Researcher: The target is an anti-sigma factor antagonist from Actinomycetes, and the site spans several helices and neighbouring loops.

The target sequence is: MGLWVGSEVFNGWRVVAVVGELDFDTVPMLATRLEEDVTGGWAVLDLGGVTFMTSAGLALLLEWHRRLAEKGGALRIAAPQAQVLRLFALADVVHVLDVRGTTQEACG

The starting minibinder, of 72 residues, is: MSEEEKREFAARMFRDFAIFFRIIRRVIESGEEDLSPRELRFYGILFAALEVYERTGDAERAAEELIRMMAQ

Backbone model:
Amino acid sequence: MGLWVGSEVFNGWRVVAVVGELDFDTVPMLATRLEEDVTGGWAVLDLGGVTFMTSAGLALLLEWHRRLAEKGGALRIAAPQAQVLRLFALADVVHVLDVRGTTQEACG
Amino acid sequence: MSEEEKREFAARMFRDFAIFFRIIRRVIESGEEDLSPRELRFYGILFAALEVYERTGDAERAAEELIRMMAQ
Repeated sequence: MGLWVGSEVFNGWRVVAVVGELDFDTVPMLATRLEEDVTGGWAVLDLGGVTFMTSAGLALLLEWHRRLAEKGGALRIAAPQAQVLRLFALADVVHVLDVRGTTQEACG
Repeated sequence: MSEEEKREFAARMFRDFAIFFRIIRRVIESGEEDLSPRELRFYGILFAALEVYERTGDAERAAEELIRMMAQ
């Protein structure tokens, strides 16, 4: 089953919702969808359905953070679960990524 | 994503984000975090590939080692 990715525009933000596990084997699916769907500079990655992530997933998040910042926009991360927050803390990137508790907050 | 694109992504992981992998390695090696068997397997593989990158400076070689070990 692996990974499900869906996206819609809400309040001017491209919201990309992810369900499942983000590891080296599943990251390519999310990468493809981000390339296809995130064409503007403002995106929210809703991780509320992500139960597990490795640093391969983190690397993709950091790439898109940098890419959108270079366009004068932003990537926001919404609703990460405990394991994902732990990964962010392990990698010392909590101050790099713009993390919001809910997708509604990320789109404000 | 094609196999070539996956290899290119893996190489970029090392070229662009090795410092974050070193930070993760230091924390994991401190013994302060309880890791699942699944996490231990992945990070063991990642750190072995990171060592190749650190020794050689060759992100493509490190990516090849990561992919090879992940396939086992």

Modeller: All structures and binding effects here come from a computer model's assessment of the interface, not from measurement.

Researcher: Binder Glu39, in helix 2, touches target Phe52, hydrogen-bonds to Gln83 and forms a salt bridge with Arg86. If we introduce Glu39→Ala, should we expect improvement?

Modeller: No, expect a steep decline. The variant has no reliable docking position, probably because alanine lacks both the reach and the charge for those contacts. The starting design remains the current lead.

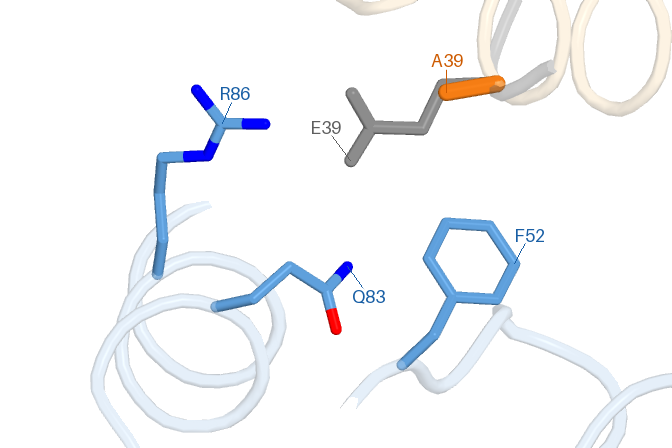
Glu39→Ala overlaid on the earlier pose, with the old side chain gray, the new one orange, and target Phe52, Gln83 and Arg86 blue. Dashes in these pictures mark polar contacts in a single prediction; the description keeps to bonds found in a majority of the models.

Researcher: Binder Leu35, in a loop, grazes target Arg86. Would dropping Leu35→Arg mean missing a better binder?

Modeller: No, drop it; predicted binding falls sharply. No convincing complex forms, perhaps because the added positive charge repels target Arg86.

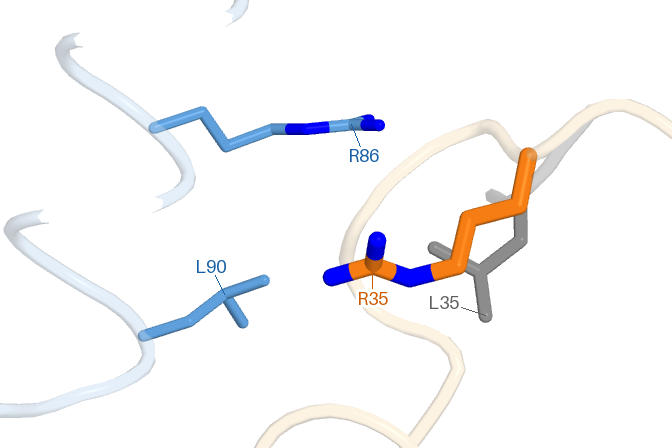
Leu35→Arg overlaid on the earlier pose, beside target Arg86 and Leu90.

Researcher: Binder Ile23, in helix 1, rests against target Ala91. Does Ile23→Ala bind more tightly than the current lead?

Modeller: Yes, it is predicted to, and it carries forward. Alanine still touches target Ala91, and binder Asp16 now packs against target Arg66. A smaller side chain may let the helix settle more comfortably.

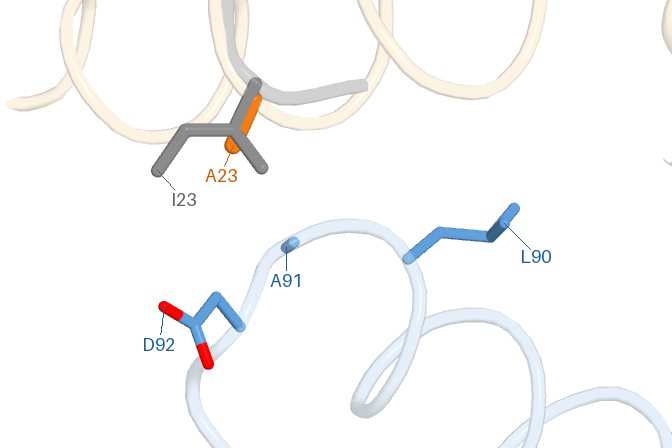
Ile23→Ala with target Leu90, Ala91 and Asp92.

Researcher: Glu33, in the binder's loop, leans on target Leu90. Should we expect Glu33→Met to help?

Modeller: No, expect a large loss. Methionine touches both target Arg86 and Leu90, so packing alone doesn't explain it. A negative charge near that arginine may matter.

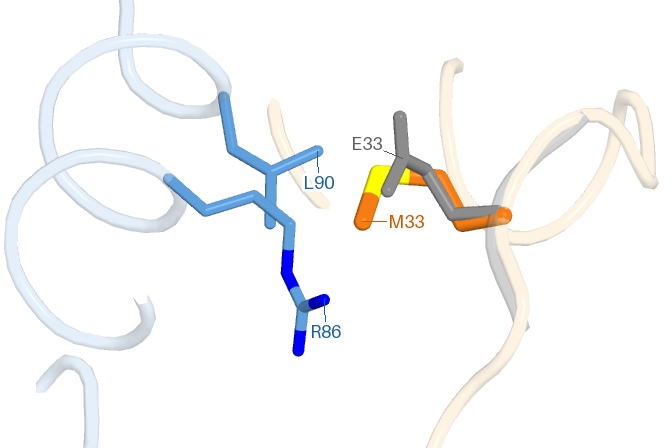
Glu33→Met with target Arg86 and Leu90.

Researcher: In the current lead, binder Glu39 touches target Phe52 and pairs with Arg86. Would skipping Glu39→Asp cost us a better binder?

Modeller: No, computed binding is far weaker, with no dependable placement. Aspartate keeps the charge but is one carbon shorter, which suggests that reach matters here.

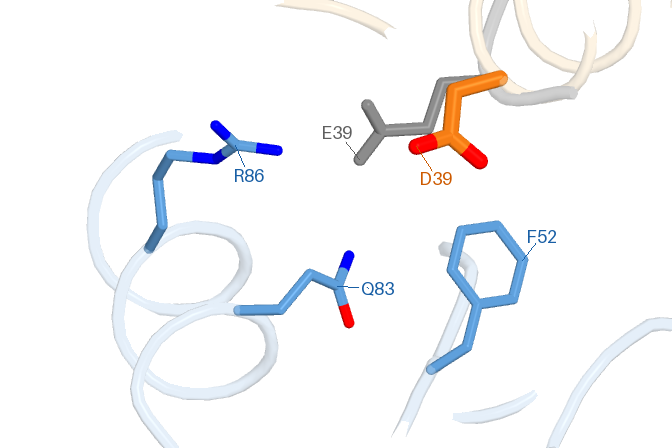
Glu39→Asp overlaid on the earlier pose, with target Phe52, Gln83 and Arg86.

Researcher: Binder Arg38, in helix 2, forms salt bridges with target Glu21 and Asp23 and lies against Phe52. Does Arg38→Glu bind more tightly?

Modeller: No, much less tightly in the prediction, and its position on the target is uncertain. Reversing the charge likely sets up repulsion with those two acidic residues.

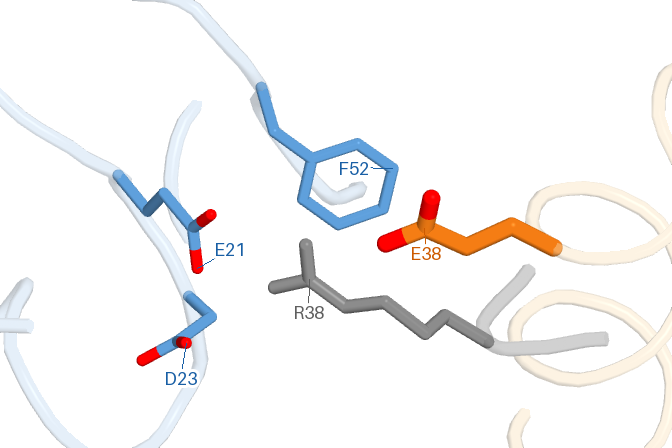
Arg38→Glu with target Glu21, Asp23 and Phe52.

Researcher: Binder Ile28, in helix 1, makes no consistent target contact. If the next step is Ile28→Val, should binding improve?

Modeller: Yes, a large improvement is expected, and this becomes the current lead. Valine has no consistent contact either, but binder Phe9 gains target Phe24, binder Tyr43 gains target Leu87, and binder Ile24 forms a backbone-to-backbone hydrogen bond with target Leu90. Binder Asp16 stops packing against target Arg66, and binder Arg38 loses its bridge to target Asp23. Removing one carbon may act indirectly, adjusting how the helices sit.

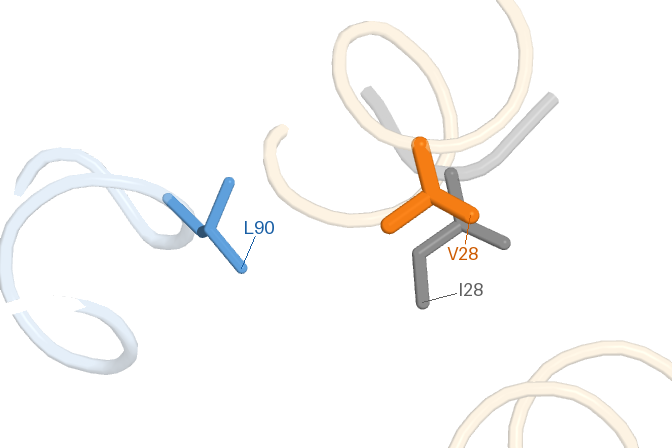
Ile28→Val with target Leu90.

Researcher: Binder Phe21, in helix 1, covers target Ser55. If I leave out Phe21→His, do I miss an improvement?

Modeller: No, modelled binding drops steeply, leaving no trustworthy complex. Histidine is smaller and more polar, so this spot probably favors a hydrophobic ring.

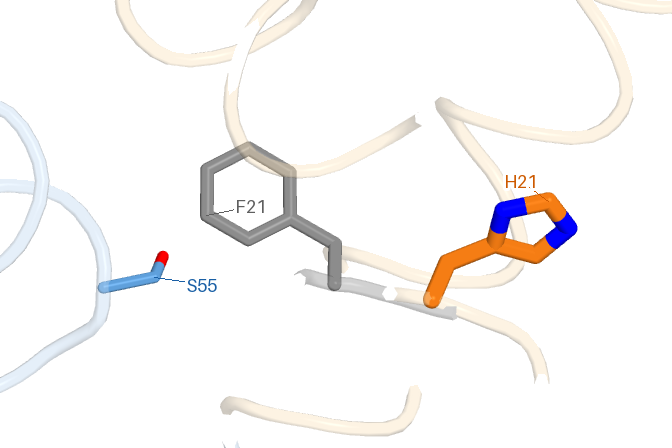
Phe21→His overlaid on the earlier pose, beside target Ser55.

Researcher: Binder Val27, in helix 1, touches target Leu90. Does Val27→Ser hold the target more tightly?

Modeller: No, predicted binding is about equal, so valine stays. Serine keeps the contact and hydrogen-bonds to that leucine's backbone. Binder Leu35 gains packing with target Arg86, while binder Leu66 loses target Phe24. The new bond may only repay the cost of taking a hydroxyl out of water.

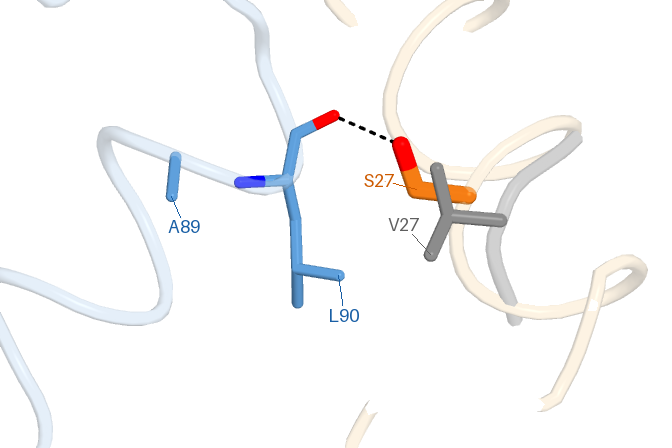
Val27→Ser with target Ala89 and Leu90.

Researcher: Binder Leu66, in helix 3, meets target Phe24. Should we expect a gain from Leu66→Tyr?

Modeller: Yes, expect an improvement, and the substitution joins the current lead. Tyrosine keeps that contact, and its ring plausibly suits an aromatic partner better. Elsewhere, target Arg86 gains a hydrogen bond with the backbone of binder Asp34 and packing from binder Leu35.

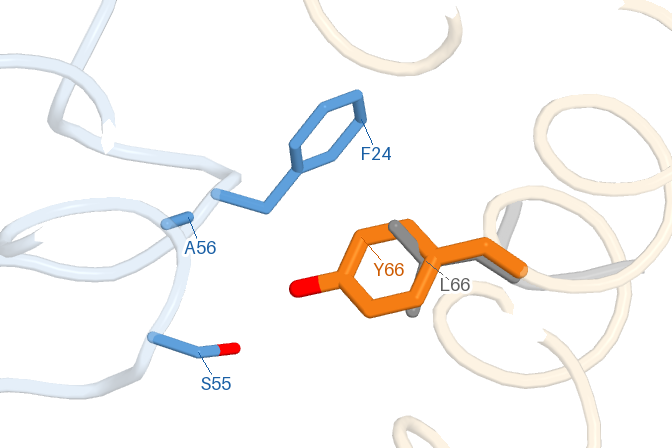
Leu66→Tyr with target Phe24, Ser55 and Ala56.

Researcher: Binder Glu39 still touches target Phe52 and pairs with Arg86. Would omitting Glu39→Lys mean overlooking a better binder?

Modeller: No, expect far weaker binding, with no well-defined arrangement. Lysine is long, but it probably turns attraction to that arginine into repulsion.

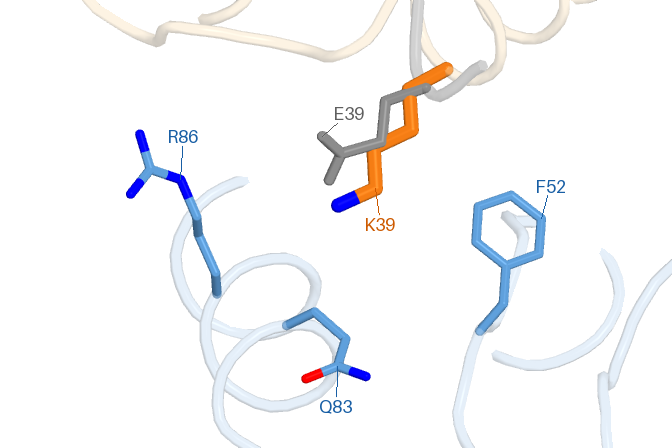
Glu39→Lys with target Phe52, Gln83 and Arg86.

Researcher: Binder Leu35 now rests against target Arg86. Does Leu35→Glu bind more tightly than the current lead?

Modeller: No, about as tightly in the model, so leucine stays. Glutamate finds no lasting partner, and binder Glu33, Asp34 and Tyr43 lose contacts with target Leu90, Arg86 and Leu87, respectively. Leucine's packing seems dispensable, so arginine's earlier penalty may reflect its charge or bulk.

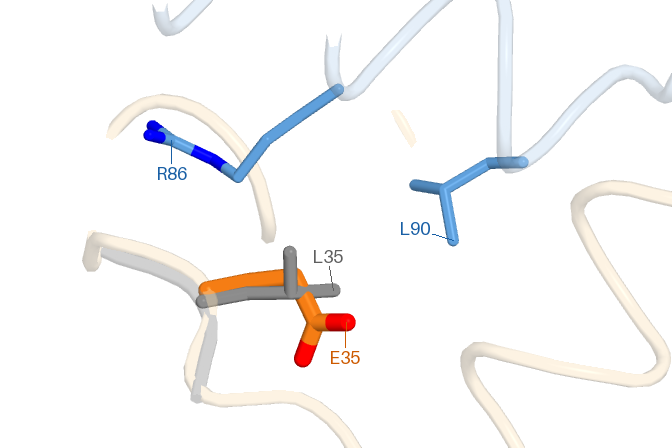
Leu35→Glu with target Arg86 and Leu90.

Researcher: Binder Phe17, in helix 1, lies across target Ala59, Leu62 and Glu63. Would Phe17→Leu improve things?

Modeller: No, expect a decline. Leucine keeps the first two contacts but misses target Glu63. Binder Met13 also loses target Ala59, and binder Asp34 loses its hydrogen bond, though binder Glu39 gains target Gln83. The broader ring probably covers this helical surface better.

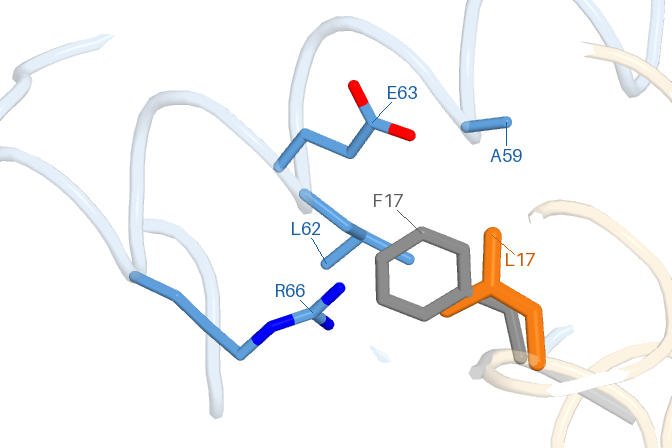
Phe17→Leu with target Ala59, Leu62, Glu63 and Arg66.

Researcher: Binder Arg38 now pairs with target Glu21 and touches Phe52. Would dropping Arg38→Met forfeit a gain?

Modeller: No, predicted binding is about the same, and arginine stays. Methionine keeps target Phe52 without the salt bridge, while binder Leu35 loses target Arg86. Set beside the glutamate result, this suggests that packing suffices, provided the side chain isn't negative.

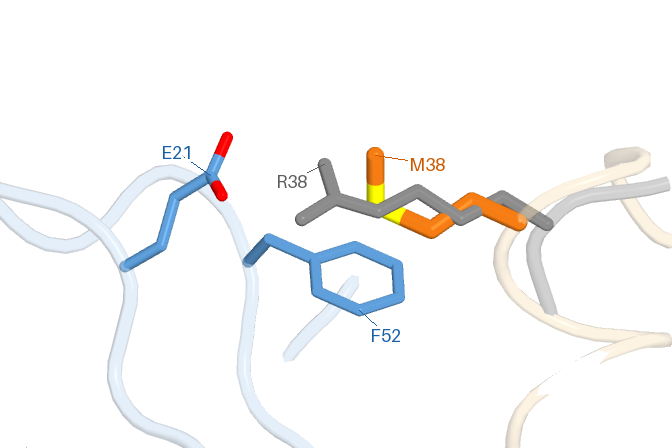
Arg38→Met with target Glu21 and Phe52.

Researcher: Binder Leu46, in helix 2, sits against target Ser55. Does Leu46→Phe tighten binding?

Modeller: No, computed binding is much weaker. Phenylalanine still touches that serine, and binder Leu35 loses target Arg86, which hardly explains so large a fall. The ring may be too bulky for the space.

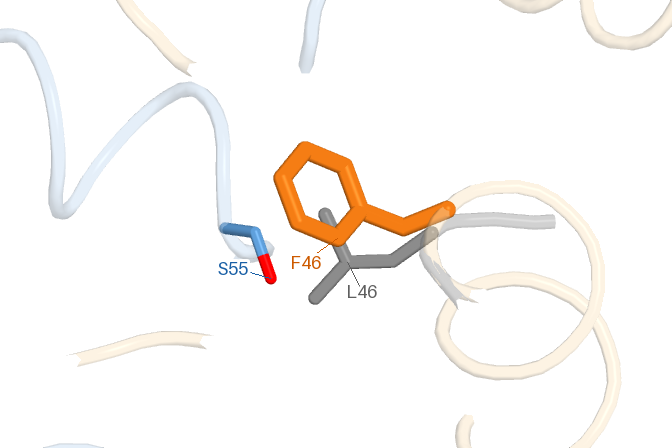
Leu46→Phe with target Ser55.

Researcher: Binder Phe9, in helix 1, nestles among target Phe24, Val27, Ala56, Ala59, Leu60 and Glu63. Should we expect Phe9→Lys to help?

Modeller: No, expect a large decline. Lysine only brushes target Phe24. Binder Lys6, Arg12 and Asp34 lose their links to target Pro28, Glu63 and Arg86, respectively, though binder Glu39 gains target Gln83. A flexible, charged side chain likely suits this mostly hydrophobic pocket poorly.

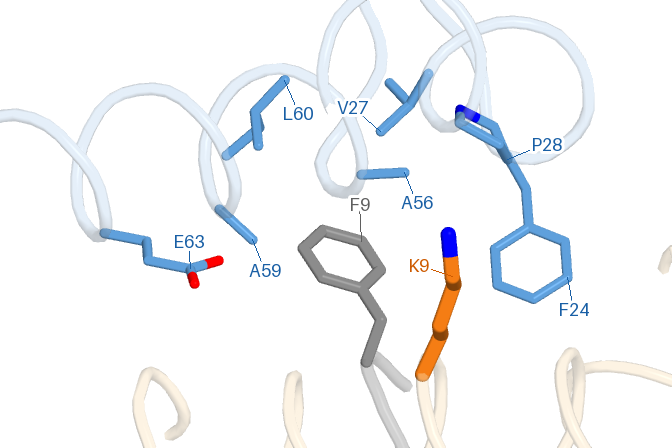
Phe9→Lys with target Phe24, Val27, Pro28, Ala56, Ala59, Leu60 and Glu63.

Researcher: Asp34, in the binder's loop, hydrogen-bonds through its backbone to target Arg86. Would skipping Asp34→Glu mean missing a better binder?

Modeller: No, expect no meaningful change, so aspartate stays. Glutamate only grazes that arginine, and binder Leu35 loses its packing there. These particular loop contacts appear to contribute little.

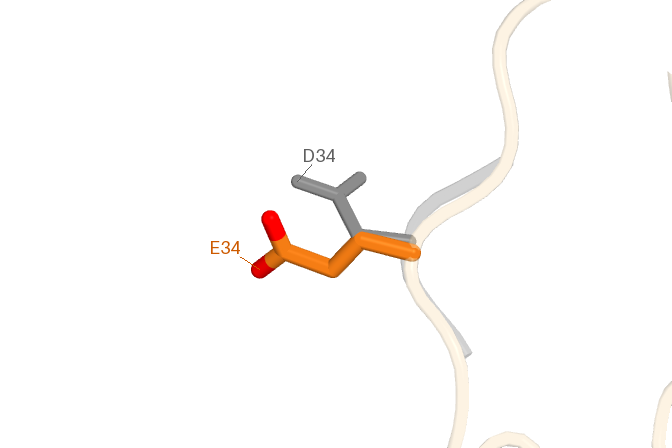
Asp34→Glu, with no target residue close enough to be drawn.

Researcher: Back at binder Phe9, in its pocket between target Phe24 and the helix bearing Leu60, does Phe9→Leu bind more tightly?

Modeller: No, far less tightly by prediction. Leucine retains only target Phe24, and binder Lys6, Arg12 and Asp34 lose the same links as with lysine. Hydrophobicity alone seems insufficient; the pocket probably needs the ring's size and shape.

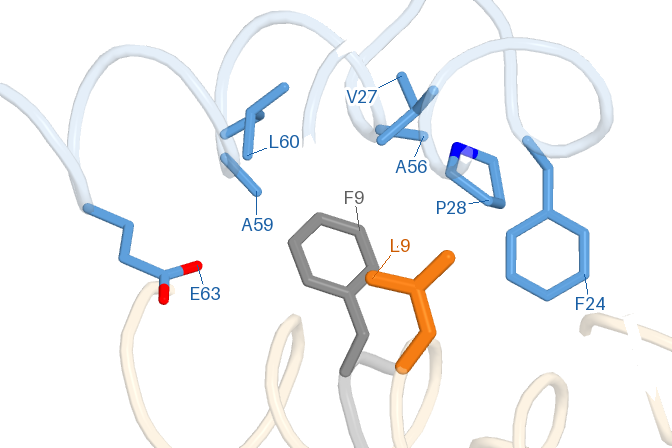
Phe9→Leu with target Phe24, Val27, Pro28, Ala56, Ala59, Leu60 and Glu63.

Researcher: Which design ranks best overall?

Modeller: The one combining Ile23→Ala, Ile28→Val and Leu66→Tyr. It is predicted to bind far better than the start, with a confidently modelled interface.

Its sequence is: MSEEEKREFAARMFRDFAIFFRAIRRVVESGEEDLSPRELRFYGILFAALEVYERTGDAERAAEEYIRMMAQ

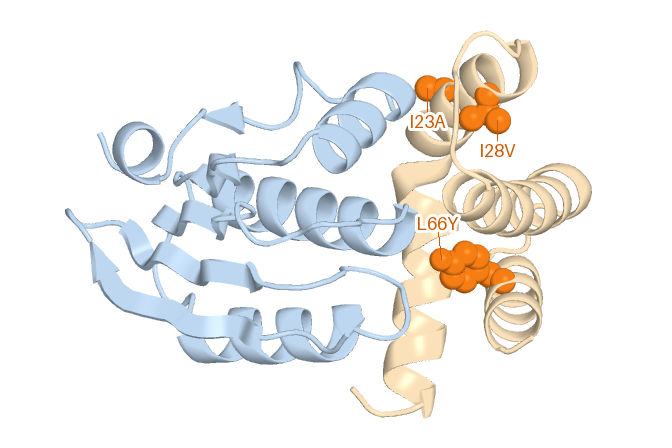
The final complex, with the target pale blue, the binder pale orange and side chains that differ from the start as orange spheres.

Researcher: So what does this target want from a binder?

Modeller: The predictions favor phenylalanines along binder helix 1: Phe9 in the pocket around target Phe24 and Leu60, Phe17 across target Ala59, Leu62 and Glu63, and Phe21 against target Ser55. They also favor glutamate at binder position 39, apparently for both its charge and its reach toward target Arg86, and glutamate over methionine at 33. Smaller side chains are preferred at binder positions 23 and 28, and tyrosine at 66, against target Phe24.

Binder positions 27, 34, 35 and 38 tolerate some change. The predictions argue against arginine at 35, a negative charge at 38, a bulky ring at 46, and smaller or more polar replacements for those three phenylalanines.